Student: The target is the CUB domain of human ovochymase-2: CSYLTVLFEEGLIQSLNYPENYSDKANCDWIFQASKHHLIKLSFQSLEIEESGDCTSDYVTVHSDVERKKEIARLCGYDVPTPVLSPSSIMLISFHSDENGTCRGFQATVSFI

The starting design is an 88-residue minibinder: PHSAEEAIKVLRRAVEIIPSIAGLLRVLIRTLERGDYEEAVDIGKGLVNNAKHRMKDESPEVKRKYYRLVKDLKEMIAFLEAEIAAAN

Here is the predicted structure of the unmutated complex.
Amino acid sequence: CSYLTVLFEEGLIQSLNYPENYSDKANCDWIFQASKHHLIKLSFQSLEIEESGDCTSDYVTVHSDVERKKEIARLCGYDVPTPVLSPSSIMLISFHSDENGTCRGFQATVSFI
Amino acid sequence: PHSAEEAIKVLRRAVEIIPSIAGLLRVLIRTLERGDYEEAVDIGKGLVNNAKHRMKDESPEVKRKYYRLVKDLKEMIAFLEAEIAAAN
């Protein structure tokens, strides 16, 4: 589960094996690039990621840049979050899991708004 | 707001007052203008969280503008959710 290419169309993303449990030691990245006239929304249909205090063990992070300088969300747990909105035309979504326990993972839709 | 037009007017003023989030506000306005109330609620909820996050790094004067925006967004969301429910 390693996406190193830029995606230019809206789409669905999910953890590997969804709706079965994600694997440990996962590191997955998706980069979405909308046109300059659009911004980006990430809406989750499901989120079930092993909870840690600061979402530092298993997590989804979202950045509005490709250099990981502008983190706009960091997510774990079992509550479906509100949509994540990028104020730029770029969204980098990253999923990470460590070797401790796994859950169902996530499914989300990326739309250009 | 008592109508989508009132909500749009409030949002247009917010665009002028808070330039840092203006792009997302314009998206919300465009969404309201096309009548997509379910999408507008979705974007509105995301904007409330975005505004709360952004205001943490701002001066007290700018924070007051974000607080007003959050209140206006929540009122808009409540209005739209009622409209969606009535249409079903």

Where does it sit?

Tutor: Its second and third helices lie against the target's strands and an adjoining loop. Binder Leu24, Val27 and Leu47 cover a hydrophobic patch formed by target Leu39, Leu85, Pro87 and Ile113. Binder Glu39 and Asp42 form salt bridges with target Lys41, and binder Asn49 hydrogen-bonds to target Thr82. All structures and outcomes here are computed predictions, not measurements.

Student: Each trial mutates the baseline, the best binder so far. Ile43, on helix 3, grazes target Lys41 and Leu85. How does Ile43Thr fare?

Tutor: It is predicted to fare far worse, with no reliable binding pose. A smaller, polar side chain probably suits the hydrophobic surroundings of target Leu85 poorly.

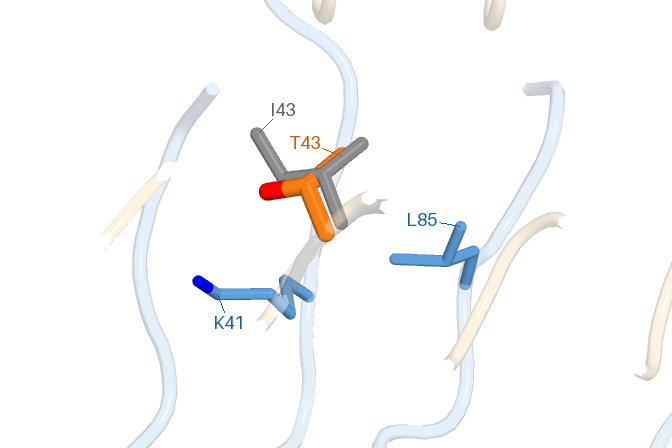
Ile43Thr beside target Lys41 and Leu85, with the old side chain gray, the new one orange and target residues blue. In every panel, a dashed line is a polar contact in that particular model; a bond that most other predictions lack is treated as absent in the text.

Student: Leu24, on helix 2, rests on target Leu39, Leu85 and Pro87. Imagine only Leu24Met changes. How would affinity compare?

Tutor: Predicted affinity is lower. Methionine loses target Leu39, and binder Leu47 loses target Leu85, although binder Asp42 gains packing on target Lys41. Leucine's branched tip may fill this patch better.

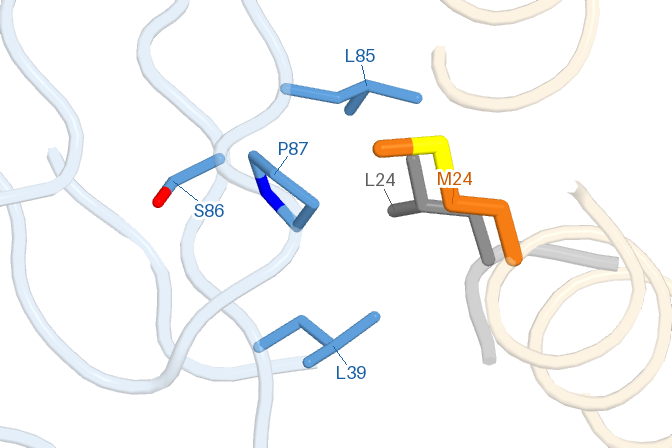
Leu24Met with target Leu39, Leu85, Ser86 and Pro87.

Student: Val27 touches target Leu39 and Ile113, and Leu47 touches target Leu85. Does Val27Leu + Leu47Pro improve affinity?

Tutor: No, predicted affinity drops sharply, and the binder cannot be placed with confidence. Proline probably disrupts helix 3, though the two mutations are not separated here.

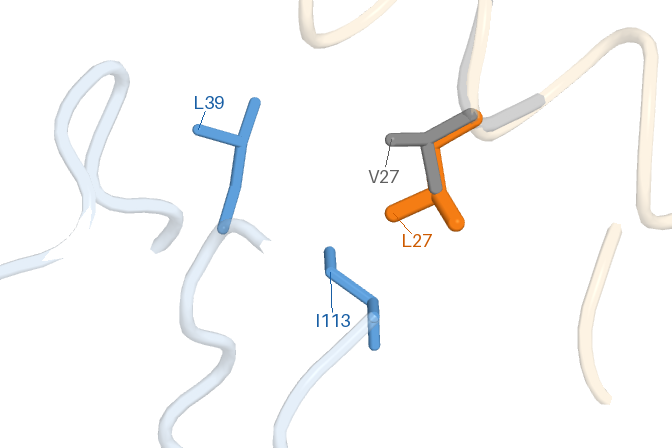
Val27Leu, overlaid on the earlier pose, with target Leu39 and Ile113.

Student: Gly46, on helix 3, just brushes target Pro83 and Leu85. Does Gly46Met show enhanced affinity?

Tutor: No, it is predicted to be greatly diminished, and no convincing complex emerges. The helix probably passes too close to the target here to admit a long side chain.

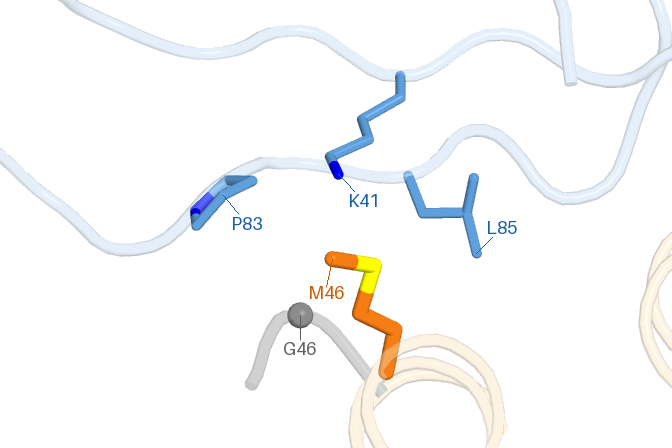
Gly46Met with target Lys41, Pro83 and Leu85.

Student: Asn50, one turn along, hardly reaches target Leu85. How does Asn50Gln fare?

Tutor: Far better in the prediction. Glutamine packs against target Leu85 and hydrogen-bonds to its backbone. The extra methylene seems to bring the amide within reach of the strand. This becomes the baseline.

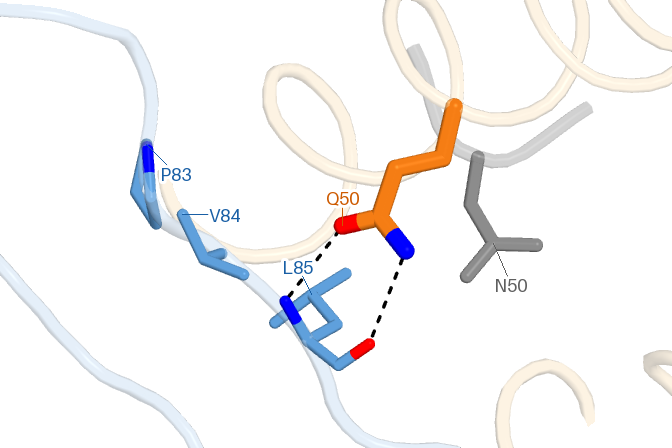
Asn50Gln with target Pro83, Val84 and Leu85.

Student: Further along helix 3, His53 has no steady target contact and Arg54 grazes target Pro87. How would affinity compare with His53Tyr + Arg54Phe?

Tutor: Predicted affinity is higher, and both mutations are kept. The tyrosine lies against target Glu71, Ile72 and Ala73 and hydrogen-bonds to the backbone of target Arg74. The phenylalanine bridges target Ile72 and Pro87. Binder Asp42, Ile43 and Lys45 also gain packing on target Pro83, Leu85 and Thr82, respectively. The rings probably extend the buried surface, but this trial cannot divide the credit.

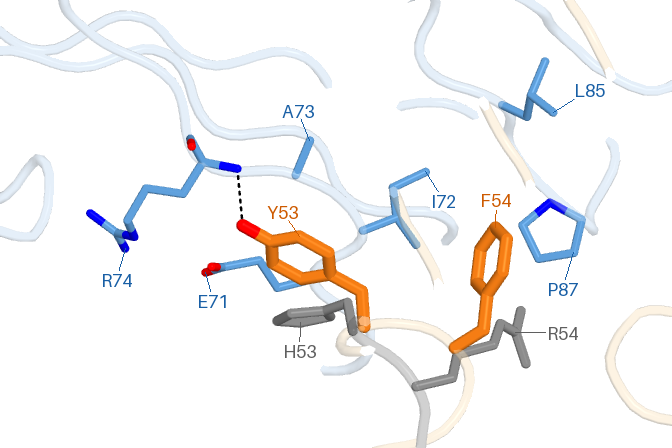
His53Tyr + Arg54Phe, with the old binder overlaid on the new pose, beside target Glu71, Ile72, Ala73, Arg74 and Pro87.

Student: Ile43 now rests against target Leu85. Does Ile43Leu improve affinity?

Tutor: Yes, predicted affinity improves, and Leu43 joins the baseline. It keeps that contact, and binder Leu47 settles against target Leu85 too. Moving the branch away from the backbone may ease packing, and leucine generally suits helices better.

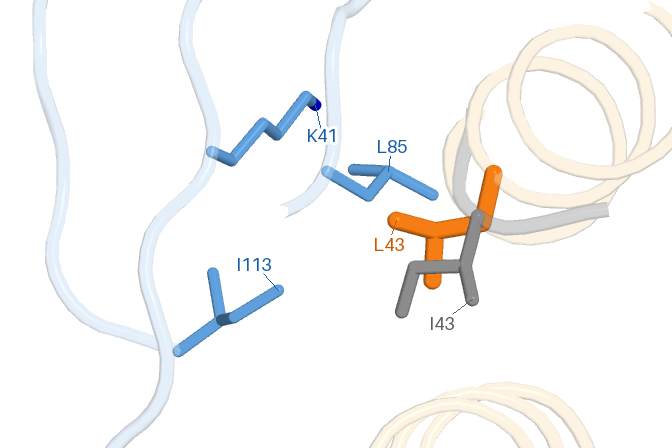
Ile43Leu with target Lys41, Leu85 and Ile113.

Student: Leu24 covers target Leu39, Leu85, Ser86 and Pro87, while Tyr53 meets target Glu71 through Arg74. Does Leu24Tyr + Tyr53Glu enhance affinity?

Tutor: No, computed affinity is greatly diminished, with no dependable pose. Tyrosine may crowd the hydrophobic patch, while glutamate removes a ring and could repel target Glu71. Either or both could be responsible.

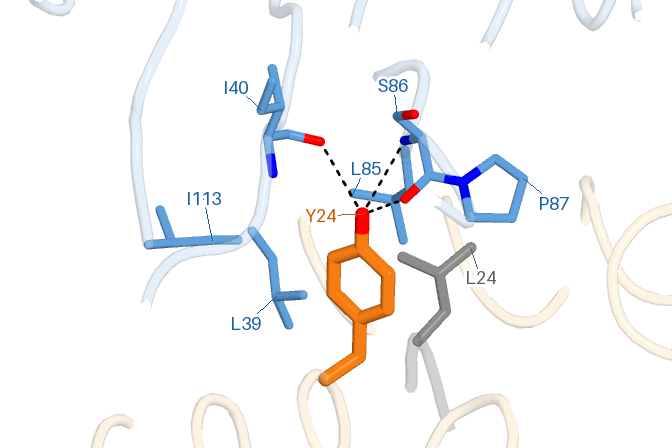
Leu24Tyr with target Leu39, Leu85, Ser86 and Pro87.

Student: With Leu24 still on that patch, how does Leu24Met fare against the present baseline?

Tutor: It is predicted to fare worse here too. Target Leu39 is again lost, and binder Leu47 and Gln50 stop packing against target Leu85. Seeing this in both backgrounds suggests that shape matters as well as hydrophobicity.

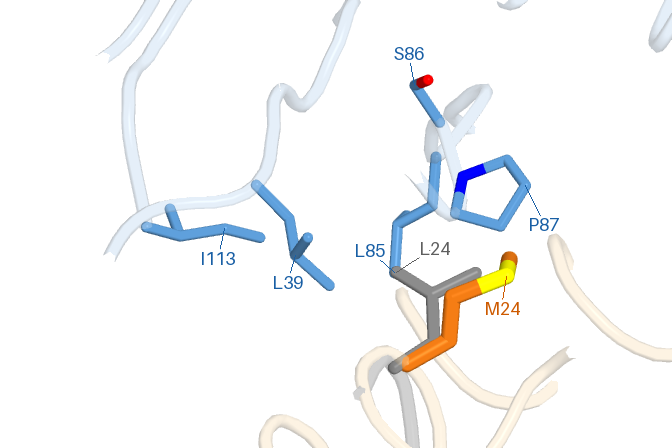
Leu24Met with target Leu39, Leu85, Ser86, Pro87 and Ile113.

Student: Ile18, in a binder loop, has no steady target contact. Tyr53 touches target Glu71 through Ala73 and bonds to the backbone of target Arg74. Imagine Ile18Phe + Tyr53Phe. How would affinity compare?

Tutor: Predicted affinity is roughly unchanged, so the baseline stays. Phe18 finds no lasting contact either. Phe53 loses the hydrogen bond but packs along target Glu71 through Arg74, which suggests that the ring matters more than the hydroxyl.

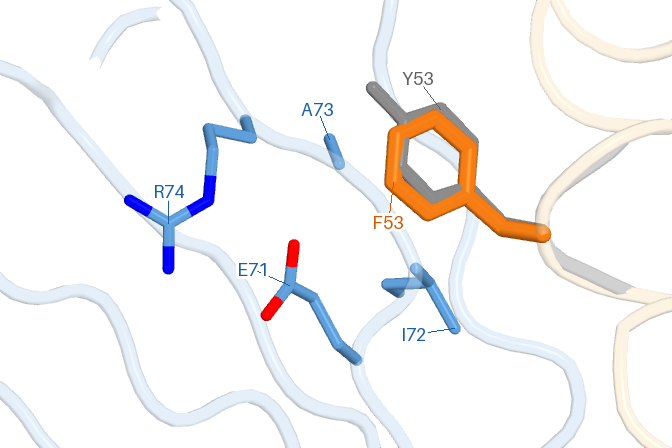
Tyr53Phe with target Glu71, Ile72, Ala73 and Arg74.

Student: Leu47 sits against target Leu85. Does Leu47Tyr improve affinity?

Tutor: No, modelled affinity drops. Despite its size, tyrosine only skims target Leu85. Its flat, polar-tipped ring probably fits this space less well.

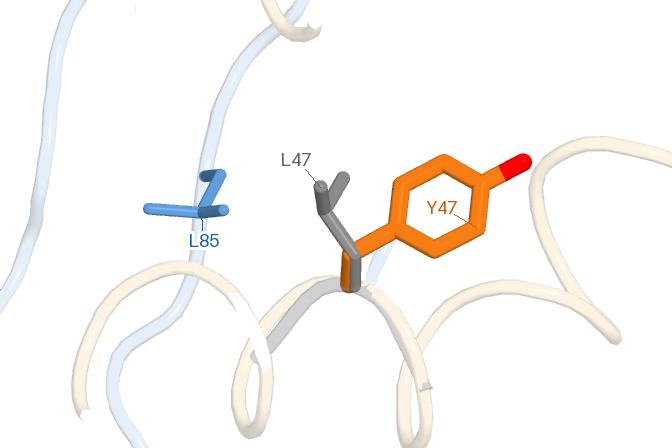
Leu47Tyr with target Leu85.

Student: Leu43 also leans on target Leu85. Does Leu43Ala show enhanced affinity?

Tutor: No, it is diminished in the prediction. Alanine scarcely reaches target Leu85, and binder Leu47 and Gln50 lose their packing there. Bulk at position 43 appears to support the neighboring contacts.

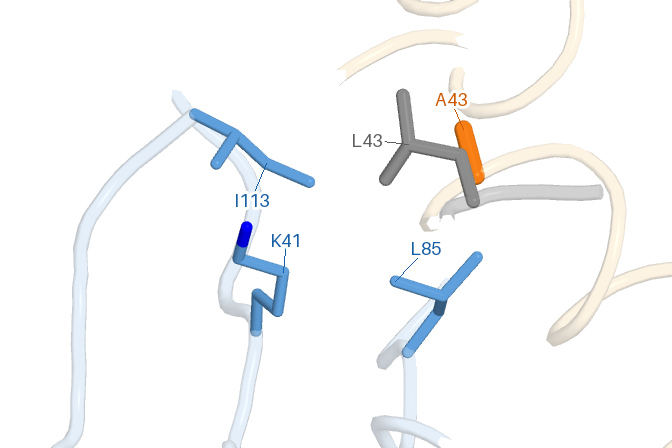
Leu43Ala with target Lys41, Leu85 and Ile113.

Student: Phe54 spans target Ile72 and Pro87. How does Phe54Ile fare?

Tutor: It is predicted to fare far worse. Isoleucine holds no steady target contact, probably because it lacks the ring's reach and breadth. This single mutation indicates that Phe54 matters in its own right.

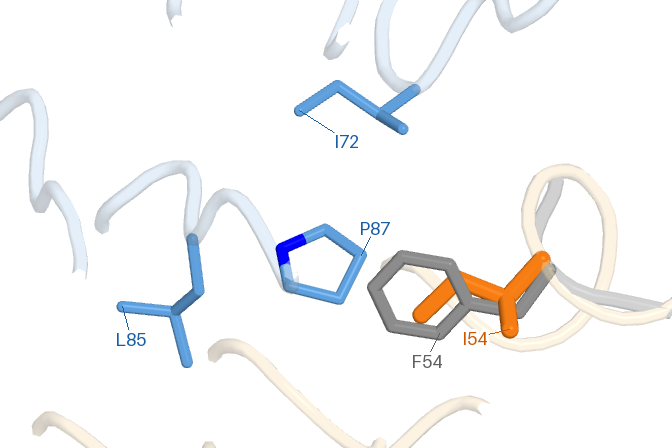
Phe54Ile with target Ile72, Leu85 and Pro87.

Student: Val27 now touches target Ile113, and Asn49 hydrogen-bonds to target Thr82. How would a version with Val27Phe + Asn49Thr compare?

Tutor: Its predicted affinity is comparable, and neither mutation is kept. Phenylalanine still meets target Ile113, and threonine still bonds to target Thr82. Each seems able to do its predecessor's job.

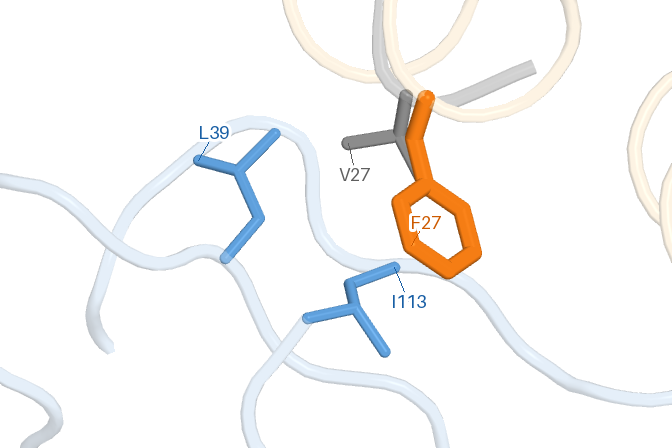
Val27Phe with target Leu39 and Ile113.

Student: Leu43 contacts target Leu85, and Tyr53 contacts target Glu71 through Arg74. Does Leu43Ile + Tyr53Phe improve affinity?

Tutor: No, predicted affinity is steady, and the baseline stands. Isoleucine only brushes target Leu85, while phenylalanine keeps the ring contacts. Leucine's earlier advantage over isoleucine does not show in this pairing, so that preference deserves some caution.

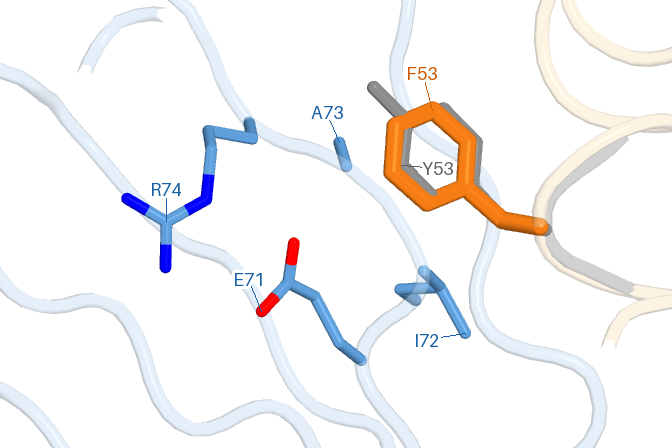
Tyr53Phe beside target Glu71, Ile72, Ala73 and Arg74.

Student: Tyr53 has both that packing and its bond to the backbone of target Arg74. Does Tyr53Phe alone enhance affinity?

Tutor: No, computed affinity is comparable, and tyrosine stays. Phenylalanine covers the same stretch, with packing against target Arg74 replacing the hydrogen bond. With the mutation isolated, the hydroxyl looks dispensable.

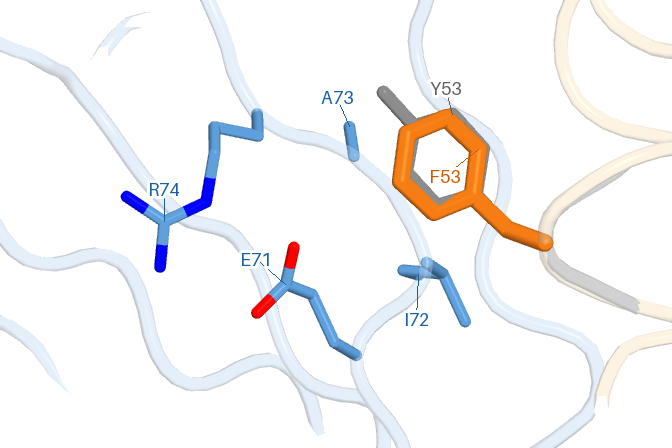
Tyr53Phe with target Glu71 through Arg74.

Student: Val27 meets target Ile113. Gln50 now bonds to the backbones of target Ile72 and Leu85 and lies against target Val84 and Leu85. How does Val27Met + Gln50Arg fare?

Tutor: Far worse in the prediction, with no credible pose. Arginine is longer, charged and unable to accept a hydrogen bond as glutamine's amide can. It is the likelier cause, since position 27 appears to tolerate phenylalanine, but methionine may contribute.

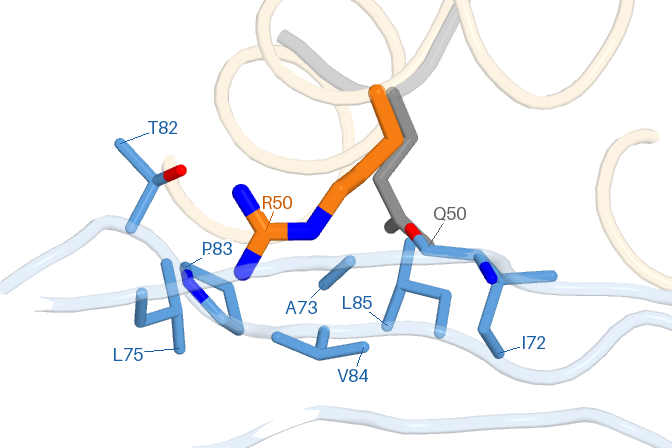
Gln50Arg, overlaid on the earlier pose, with target Ile72, Val84 and Leu85 among the residues shown.

Student: Leu47 rests on target Leu85. Imagine only Leu47Ile changes. How would affinity compare?

Tutor: Expected affinity is about the same, so leucine stays. Isoleucine makes only glancing contact with target Leu85. So does tyrosine, which fares worse, so the contacts alone do not explain the difference. A compact aliphatic side chain may simply be easier to accommodate.

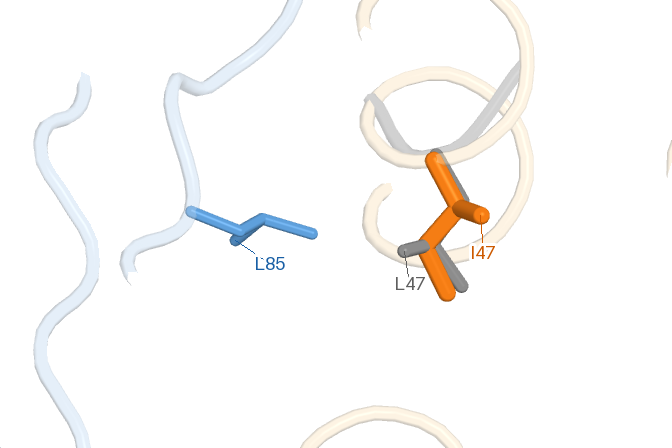
Leu47Ile with target Leu85.

Student: Gly46 lightly touches target Thr82, Pro83 and Leu85. Does Gly46Phe improve affinity?

Tutor: No, predicted affinity drops steeply, and the binder has no reliable placement. As with methionine, the added bulk probably holds helix 3 away from the target.

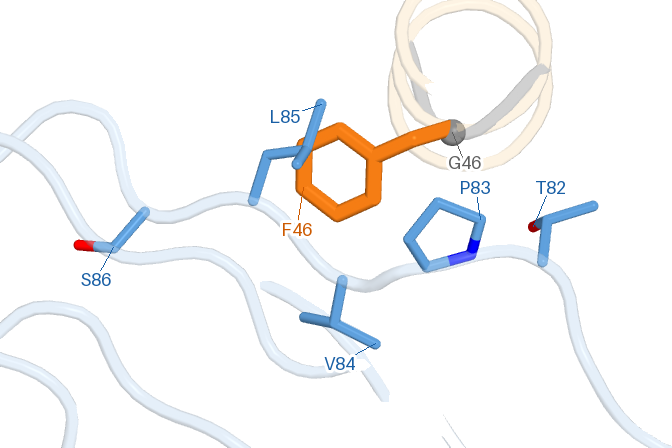
Gly46Phe, overlaid on the earlier pose, with target Thr82 through Ser86.

Student: Which design is best overall?

Tutor: The one carrying Ile43Leu + Asn50Gln + His53Tyr + Arg54Phe, which is predicted to bind far better than the start and has a confidently modelled interface: PHSAEEAIKVLRRAVEIIPSIAGLLRVLIRTLERGDYEEAVDLGKGLVNQAKYFMKDESPEVKRKYYRLVKDLKEMIAFLEAEIAAAN

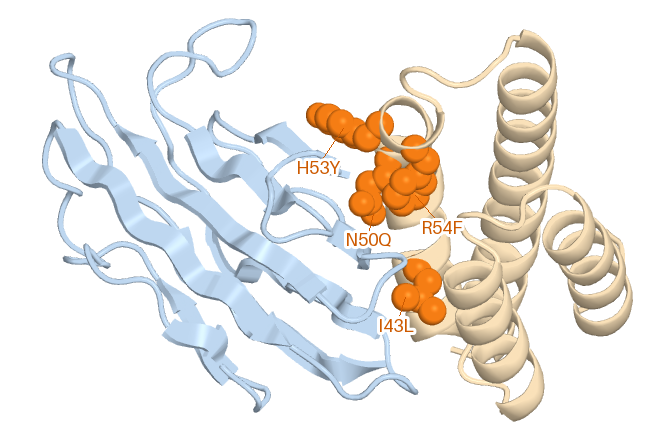
The final complex, with the target pale blue, the binder pale orange and the side chains that differ from the start as orange spheres.

Student: What does this target want from a binder?

Tutor: The predictions favor aliphatic side chains around target Leu85. On the binder, that means leucine at 24, which also reaches target Leu39, and leucine or isoleucine at 43 and 47, with leucine perhaps ahead at 43. They favor glycine at 46 for a close approach, glutamine at 50 to bond with the target backbone, tyrosine or phenylalanine at 53 along target Glu71 through Arg74, and phenylalanine at 54 across target Ile72 and Pro87.

Binder Glu39 and Asp42 keep their salt bridges to target Lys41, though no trial tests them, and binder positions 27 and 49 appear to allow some variation.

The predictions argue against bulk at binder position 46, small or polar residues at 43, methionine at 24, tyrosine at 47 and isoleucine at 54. On the weaker evidence of paired mutations, they also disfavor tyrosine at 24, proline at 47, arginine at 50 and glutamate at 53.